Substitutions in a nanobody directed at a viral nucleoside diphosphate kinase

A loop aspartate, close to two arginines, was the most distinctive residue of the site on this viral nucleoside diphosphate kinase. Nearby helices supplied small and hydrophobic side chains along with further basic ones. All structures and binding outcomes described here came from computation, and none was measured.

Target sequence: MNQRTFALVKSGAVSRGSVPRILDIIRAGGLEIVREEAVVPLSLDVAKQLYCGKEDMPYWTILMVSVTGSSGVYAMVLEGPDAVKKWRAMMGASKCDGSPTWRDTIRGRFGGPGEADNAVHGSDSPEAAEREIELFFPCVKH

Starting nanobody, numbered sequentially along the chain: QVQLVESGGGLVQPGRSLRLSCAASGYDIRNYLMAWYRQAPGKQRELVASILGGIFIHYADSVKGRFTISRDNGKNTVYLQMNSLKPEDTAVYYCNVVIGDYWGQGTQVTVSS

Predicted complex (target, then binder):
Amino acid sequence: MNQRTFALVKSGAVSRGSVPRILDIIRAGGLEIVREEAVVPLSLDVAKQLYCGKEDMPYWTILMVSVTGSSGVYAMVLEGPDAVKKWRAMMGASKCDGSPTWRDTIRGRFGGPGEADNAVHGSDSPEAAEREIELFFPCVKH
Amino acid sequence: QVQLVESGGGLVQPGRSLRLSCAASGYDIRNYLMAWYRQAPGKQRELVASILGGIFIHYADSVKGRFTISRDNGKNTVYLQMNSLKPEDTAVYYCNVVIGDYWGQGTQVTVSS
Repeated sequence: MNQRTFALVKSGAVSRGSVPRILDIIRAGGLEIVREEAVVPLSLDVAKQLYCGKEDMPYWTILMVSVTGSSGVYAMVLEGPDAVKKWRAMMGASKCDGSPTWRDTIRGRFGGPGEADNAVHGSDSPEAAEREIELFFPCVKH
Repeated sequence: QVQLVESGGGLVQPGRSLRLSCAASGYDIRNYLMAWYRQAPGKQRELVASILGGIFIHYADSVKGRFTISRDNGKNTVYLQMNSLKPEDTAVYYCNVVIGDYWGQGTQVTVSS
């Protein structure tokens, strides 16, 4: 079953030139990049929509900072079997969790020193993926 | 000190099988994205297969149905079972820890009449 998910390289990783390597890793995992676009910069309005429902969380400001840097973000639609779960497994935990495996996740390898700089975003469910894809890649082409 | 040592390559006739092994040391391969790549003379290195955990497996179209990637966590080893080999499969095969960007030295597979 081919499934689509939304994936984003966040501003910190973009500023460090990590996008080409992250794309290679995505392809090595067997996910196809079916849409891709640099968004420079991501507007605060779109950032708020991406993280809709998290406005009251203590980490809200961290989320906004993570995607609104001047280097922009790199947005993608990934496709493959179990793409939502597969991408999230490749991404790793959003913070260093002390596990021996975290350093060999995309977040562990390409994240920066700050809390806001965890390299990548991925949809947490197929329903979230559908909404996030539409946000960045509206279906105006039928 | 991560080392990946490939073995199991050789010269075989078309239609035969080989099993490649990639033994890892200094690195626990459990739960990491591991891949086999190959490179024929004069060509770019290409992905053959990858495995993440024991669940997420991918194959290049050219090898689907003929090759099987697997791992043995107890031996810290990744395998590539190559069945129904064709001359087009002739290449140096490399084991790779994808995210960490560690590579083995490669093992030659030659498929020839």

The first variant, I99V/D101N, improved predicted affinity and became the incumbent, the best design so far. In the binder's CDR3, Val99 kept the isoleucine's packing against target Ile25, Asp104, Thr105 and Arg109 and added Ile106. Binder Asn101 only grazed target Arg21, with which the aspartate had formed a salt bridge. That bridge appeared dispensable, although neither substitution could be credited alone.

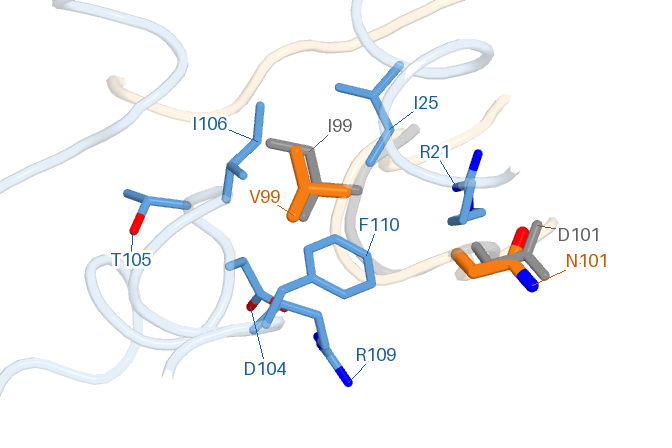
I99V/D101N near target Arg21, Ile25 and Ile106, with old side chains in gray, new ones in orange and target residues in blue. Dashes in these pictures mark polar contacts in a single prediction; the text goes by what most predictions agree on, which may be fewer bonds.

In silico, F56I lowered affinity. Phe56, in CDR2, had rested against target Lys85 and Lys86. The isoleucine touched Gly29, Lys86 and Met90, while binder Ile55 took up contact with both lysines. A flat ring probably covered the lysines' hydrocarbon stems better than branched side chains did.

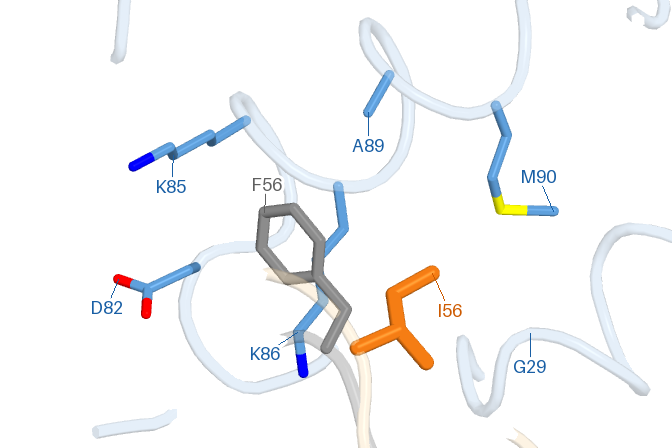
F56I with target Gly29, Lys85, Lys86 and Met90.

G100R had essentially no predicted effect and was not kept. Where the CDR3 glycine had made little contact, arginine formed a salt bridge with target Asp104 but approached the positive Arg109, so attraction and repulsion may have cancelled. Binder Asn101 also gained a hydrogen bond to target Arg21, while binder Val99 lost target Ile106.

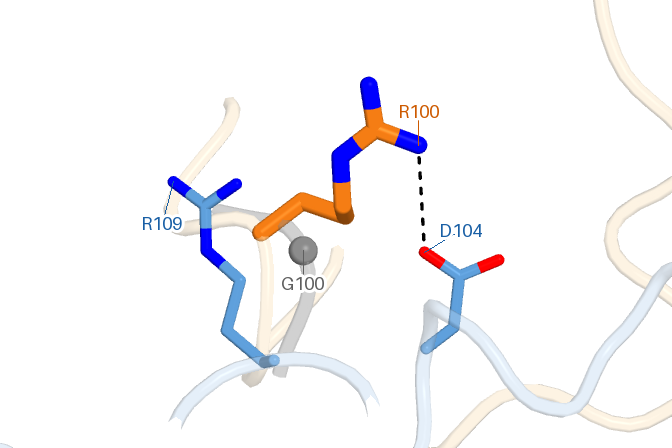
G100R with target Asp104 and Arg109.

Against the incumbent, Y32K/V99I lost on predicted affinity. Lys32, in CDR1, kept the tyrosine's contacts with target Thr101 and Asp104 and added a salt bridge to the latter. Binder Ile99 lacked the valine's contact with target Ile106, and binder Leu33 left target Ala28. The new charge pair may not have repaid the cost of stripping water from lysine.

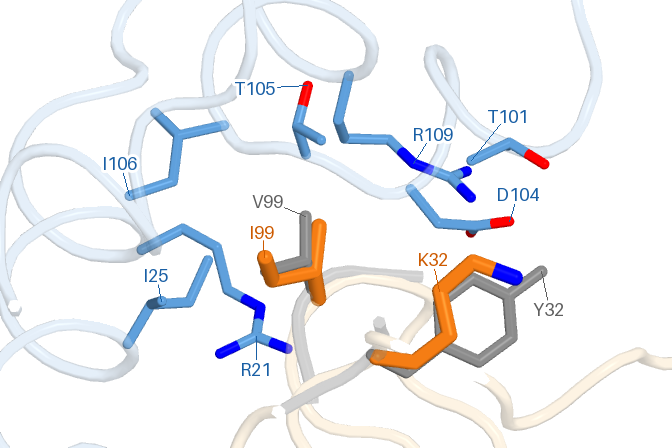
Y32K/V99I with target Ile25, Thr101, Asp104 and Ile106.

In the model, L52Y/Y102I performed worse than the incumbent. In CDR2, Leu52 had packed against target Ala89 and Met90; tyrosine added a hydrogen bond to the Ala89 backbone but gave up Met90. In CDR3, Ile102 lost the tyrosine's hydrogen bond to target Arg109. Either loss could have been responsible.

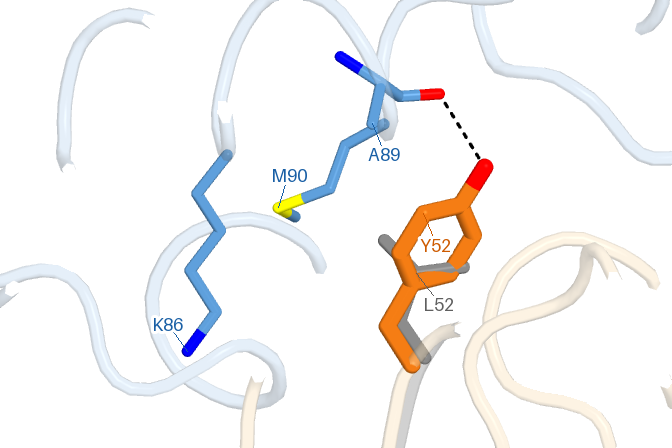
L52Y with target Lys86, Ala89 and Met90.

S50R/G100R greatly weakened predicted affinity, leaving no reliable binding pose. Because G100R alone had been neutral, S50R was the likelier cause. The small CDR2 serine had hydrogen-bonded to the backbone of target Ala28, where an arginine probably could not fit.

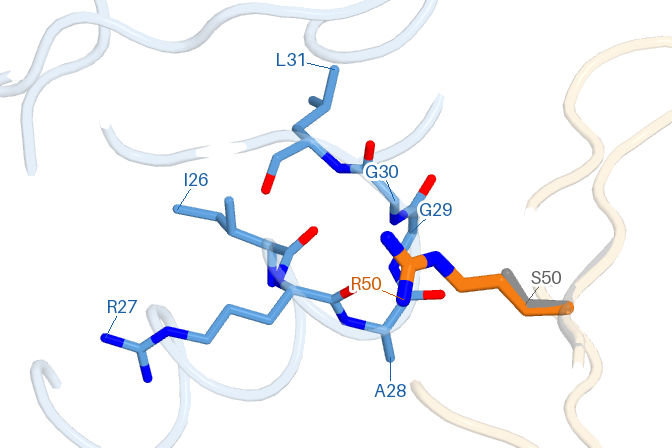
S50R, laid onto the incumbent's pose, near target Arg27, Ala28 and Gly29.

By computation, V99P/Y102W lowered affinity sharply, and the nanobody could not be placed with confidence. Proline may have distorted CDR3 where Val99 had nestled between target Ile25 and the Asp104 loop. Tryptophan also replaced the binder tyrosine that had bonded to target Arg109, so the cause remained uncertain.

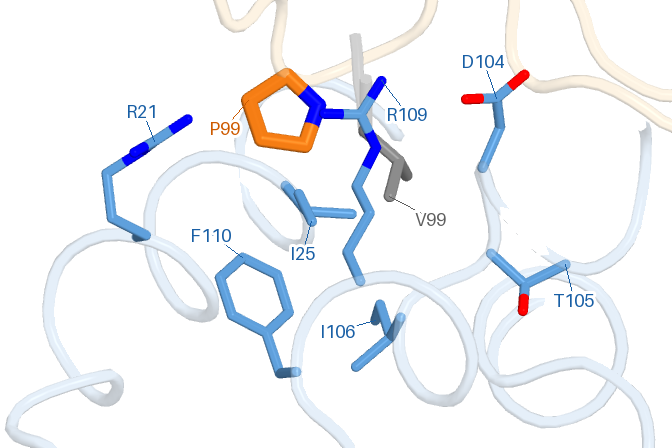
V99P with target Ile25, Asp104, Thr105 and Arg109.

Y32L was predicted to be strongly favorable and was carried forward. Binder Leu32 packed against the same target residues as the tyrosine, Thr101 and Asp104. Elsewhere, binder Asn101 settled against target Arg21, and binder Leu33 lost target Ala28. A compact aliphatic side chain may have fitted the loop better, but the contacts did not explain so large a gain.

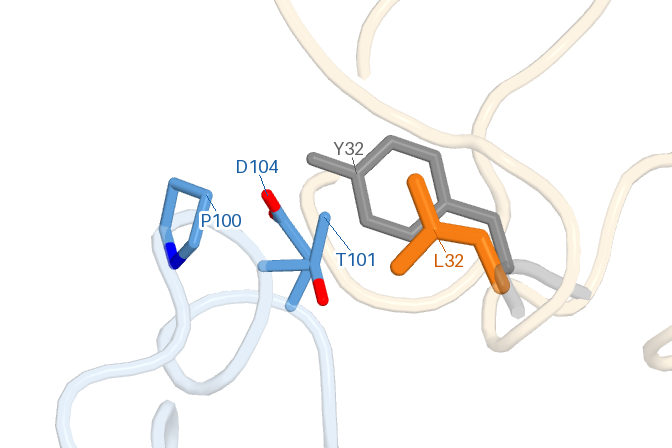
Y32L with target Pro100, Thr101 and Asp104.

L32G/V99I lost to the new incumbent on computed affinity. Binder Gly32 gave up target Thr101 and scarcely reached Asp104, although neighboring Asn31 picked up the threonine. Binder Ile99 had the same partners as the valine, which suggested that removing the leucine side chain was the greater cost.

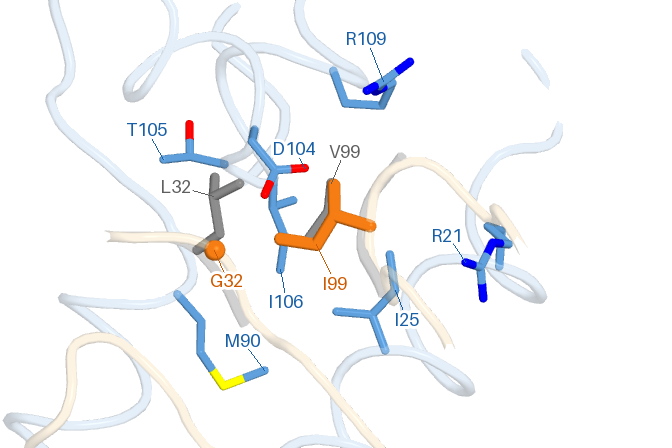
L32G/V99I with target Ile25, Asp104, Thr105 and Arg109.

Against the target, Y27F/F56T performed far worse than the incumbent in the model. Without its hydroxyl, CDR1 residue 27 lost a hydrogen bond to target Asp104 and made no lasting contact. Binder Phe56 had by now spanned target Asp82, Lys85, Lys86 and Ala89, whereas threonine reached only Lys86. Two separate patches were thus stripped at once.

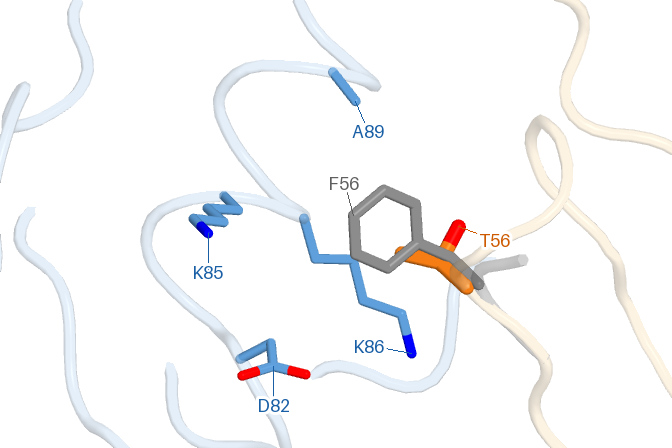
F56T with target Asp82, Lys85, Lys86 and Ala89.

F56L weakened predicted affinity. Of the phenylalanine's target partners, leucine likewise retained only Lys86. Together with F56I, this implied that hydrophobicity alone was insufficient at binder position 56 and that the breadth of the ring mattered.

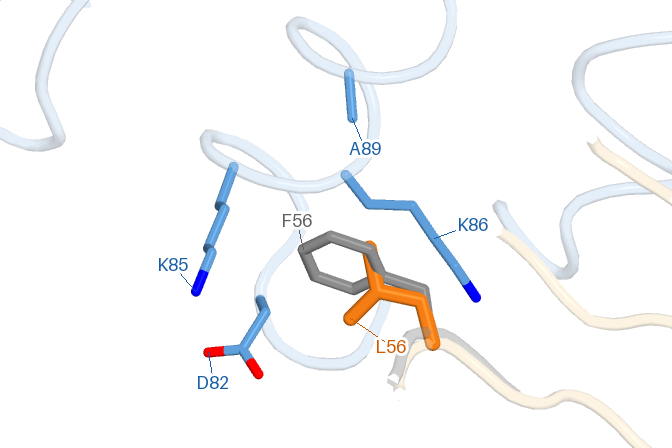
F56L with target Asp82, Lys85, Lys86 and Ala89.

In silico, V99R/Y102F lowered affinity steeply and yielded no dependable pose. Binder Tyr102 had only brushed the target in this incumbent, making position 99 the likelier cause. Arginine there would have pushed a long, charged side chain toward hydrophobic Ile25 and positive Arg109 on the target.

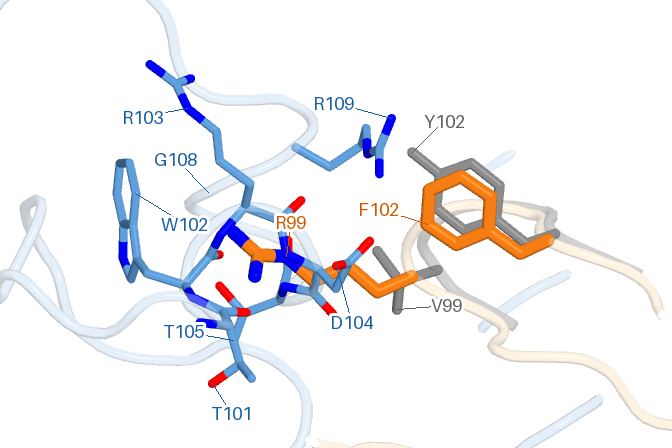
V99R/Y102F, laid onto the incumbent's pose, near target Arg103, Asp104 and Arg109.

N31S/V97Y was computed to be strongly unfavorable. CDR1 Ser31 lightly touched target Thr101, where asparagine had made no stable contact. CDR3 Tyr97 packed against and hydrogen-bonded to target Asp104, which the valine had hardly reached. These added contacts did not account for the loss, though the bulky ring might have disturbed the shape of CDR3.

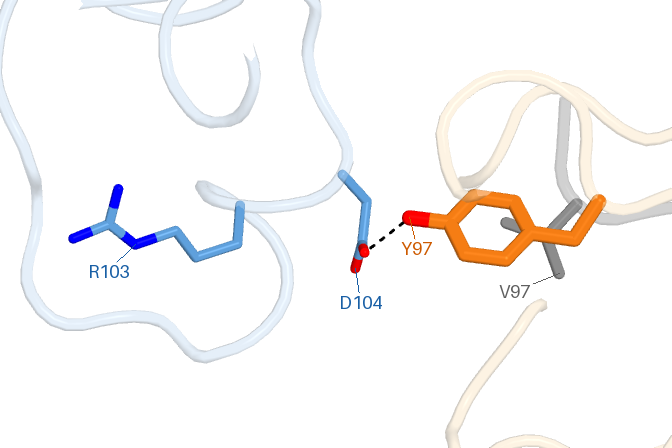
V97Y with target Arg103 and Asp104.

G100E/Y102A roughly tied with the incumbent on predicted affinity and was not kept. Binder Glu100 mirrored the earlier arginine, forming a salt bridge with target Arg109 while lying near the like-charged Asp104. Binder Ala102 gave up only the tyrosine's marginal contacts with those residues.

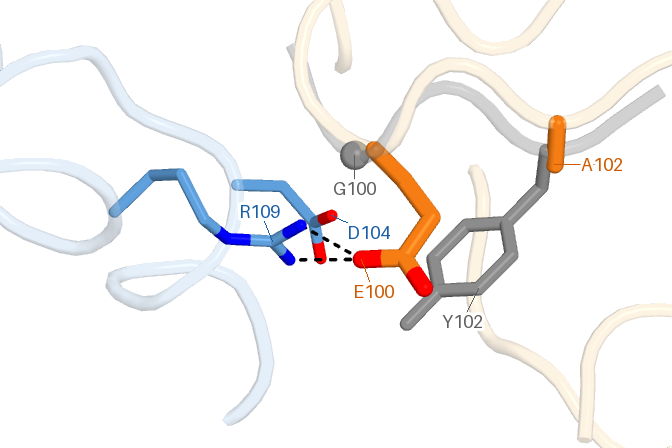
G100E/Y102A with target Asp104 and Arg109.

V99I/G100R performed better than the incumbent in the model and replaced it. Binder Ile99 kept the valine's partners. Binder Arg100 now hydrogen-bonded to the backbone of target Arg103 and packed against Arg109, despite the positive charge of both, and binder Asn101 gained a hydrogen bond to target Arg21. G100R had been neutral alongside Tyr32 and Val99, so any benefit from it apparently depended on context, and its share could not be separated from that of V99I.

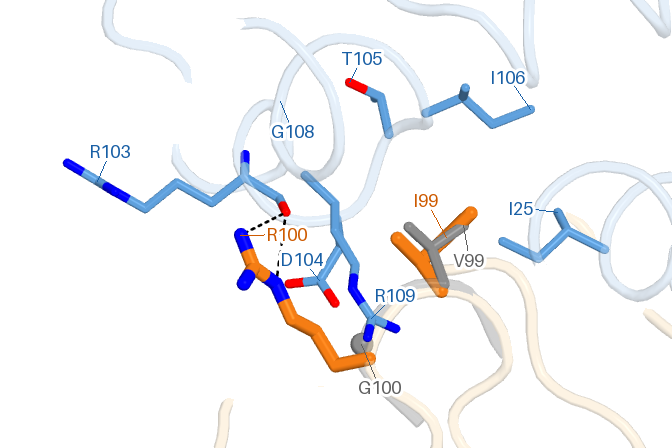
V99I/G100R with target Ile25, Arg103, Asp104 and Arg109.

G54D/I57L left predicted affinity about as it was and was not adopted. In CDR2, position 54 made no stable target contact as either residue, and position 57 only skimmed target Lys86 before and after. Both seemed too peripheral for these changes to matter.

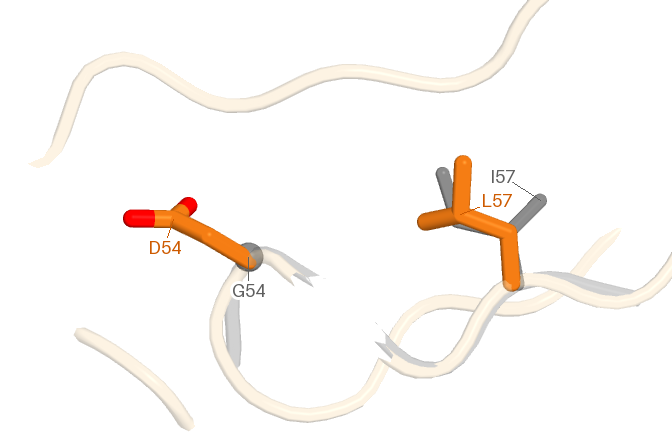
G54D/I57L, with no target residue close enough to be drawn.

The best design overall carried Y32L/G100R/D101N, with position 99 back at its original isoleucine. It was predicted to bind far better than the starting nanobody, through a confidently modelled interface.

Final sequence: QVQLVESGGGLVQPGRSLRLSCAASGYDIRNLLMAWYRQAPGKQRELVASILGGIFIHYADSVKGRFTISRDNGKNTVYLQMNSLKPEDTAVYYCNVVIRNYWGQGTQVTVSS

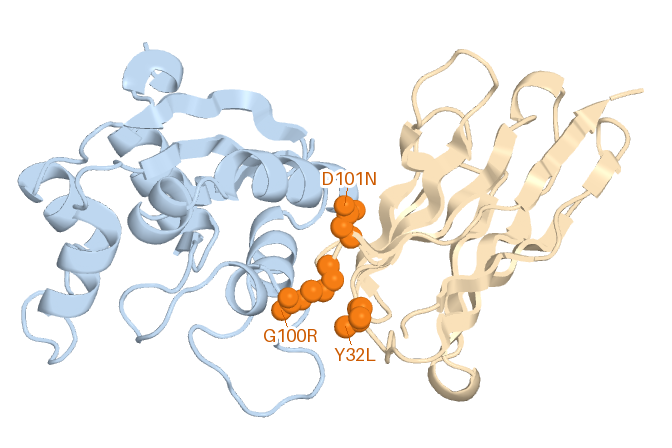
The final complex, with the target in pale blue, the binder in pale orange and the Y32L/G100R/D101N side chains as orange spheres.

The predictions favored a binder that met the target's Asp104 loop with leucine at position 32, a hydrogen-bonding tyrosine at 27, and isoleucine or valine at 99, which also reached target Ile25. They favored phenylalanine at 56 across target Lys85 and Lys86, and apparently leucine at 52 against Ala89 and Met90 and a small serine at 50 beside the Ala28 backbone. Target Arg21 was held by the binder's Val98 backbone and neutral Asn101, while binder Arg100 suited the final setting, where it reached the target backbone. Disfavored variants included those with non-aromatic residues at 56 and, always in paired substitutions, arginine at 50 or 99, proline at 99, lysine or glycine at 32, phenylalanine at 27 and tyrosine at 52 or 97. No variant that added a salt bridge to target Asp104 or Arg109 improved predicted binding, which suggested that this site rewarded close fit more than charge pairing.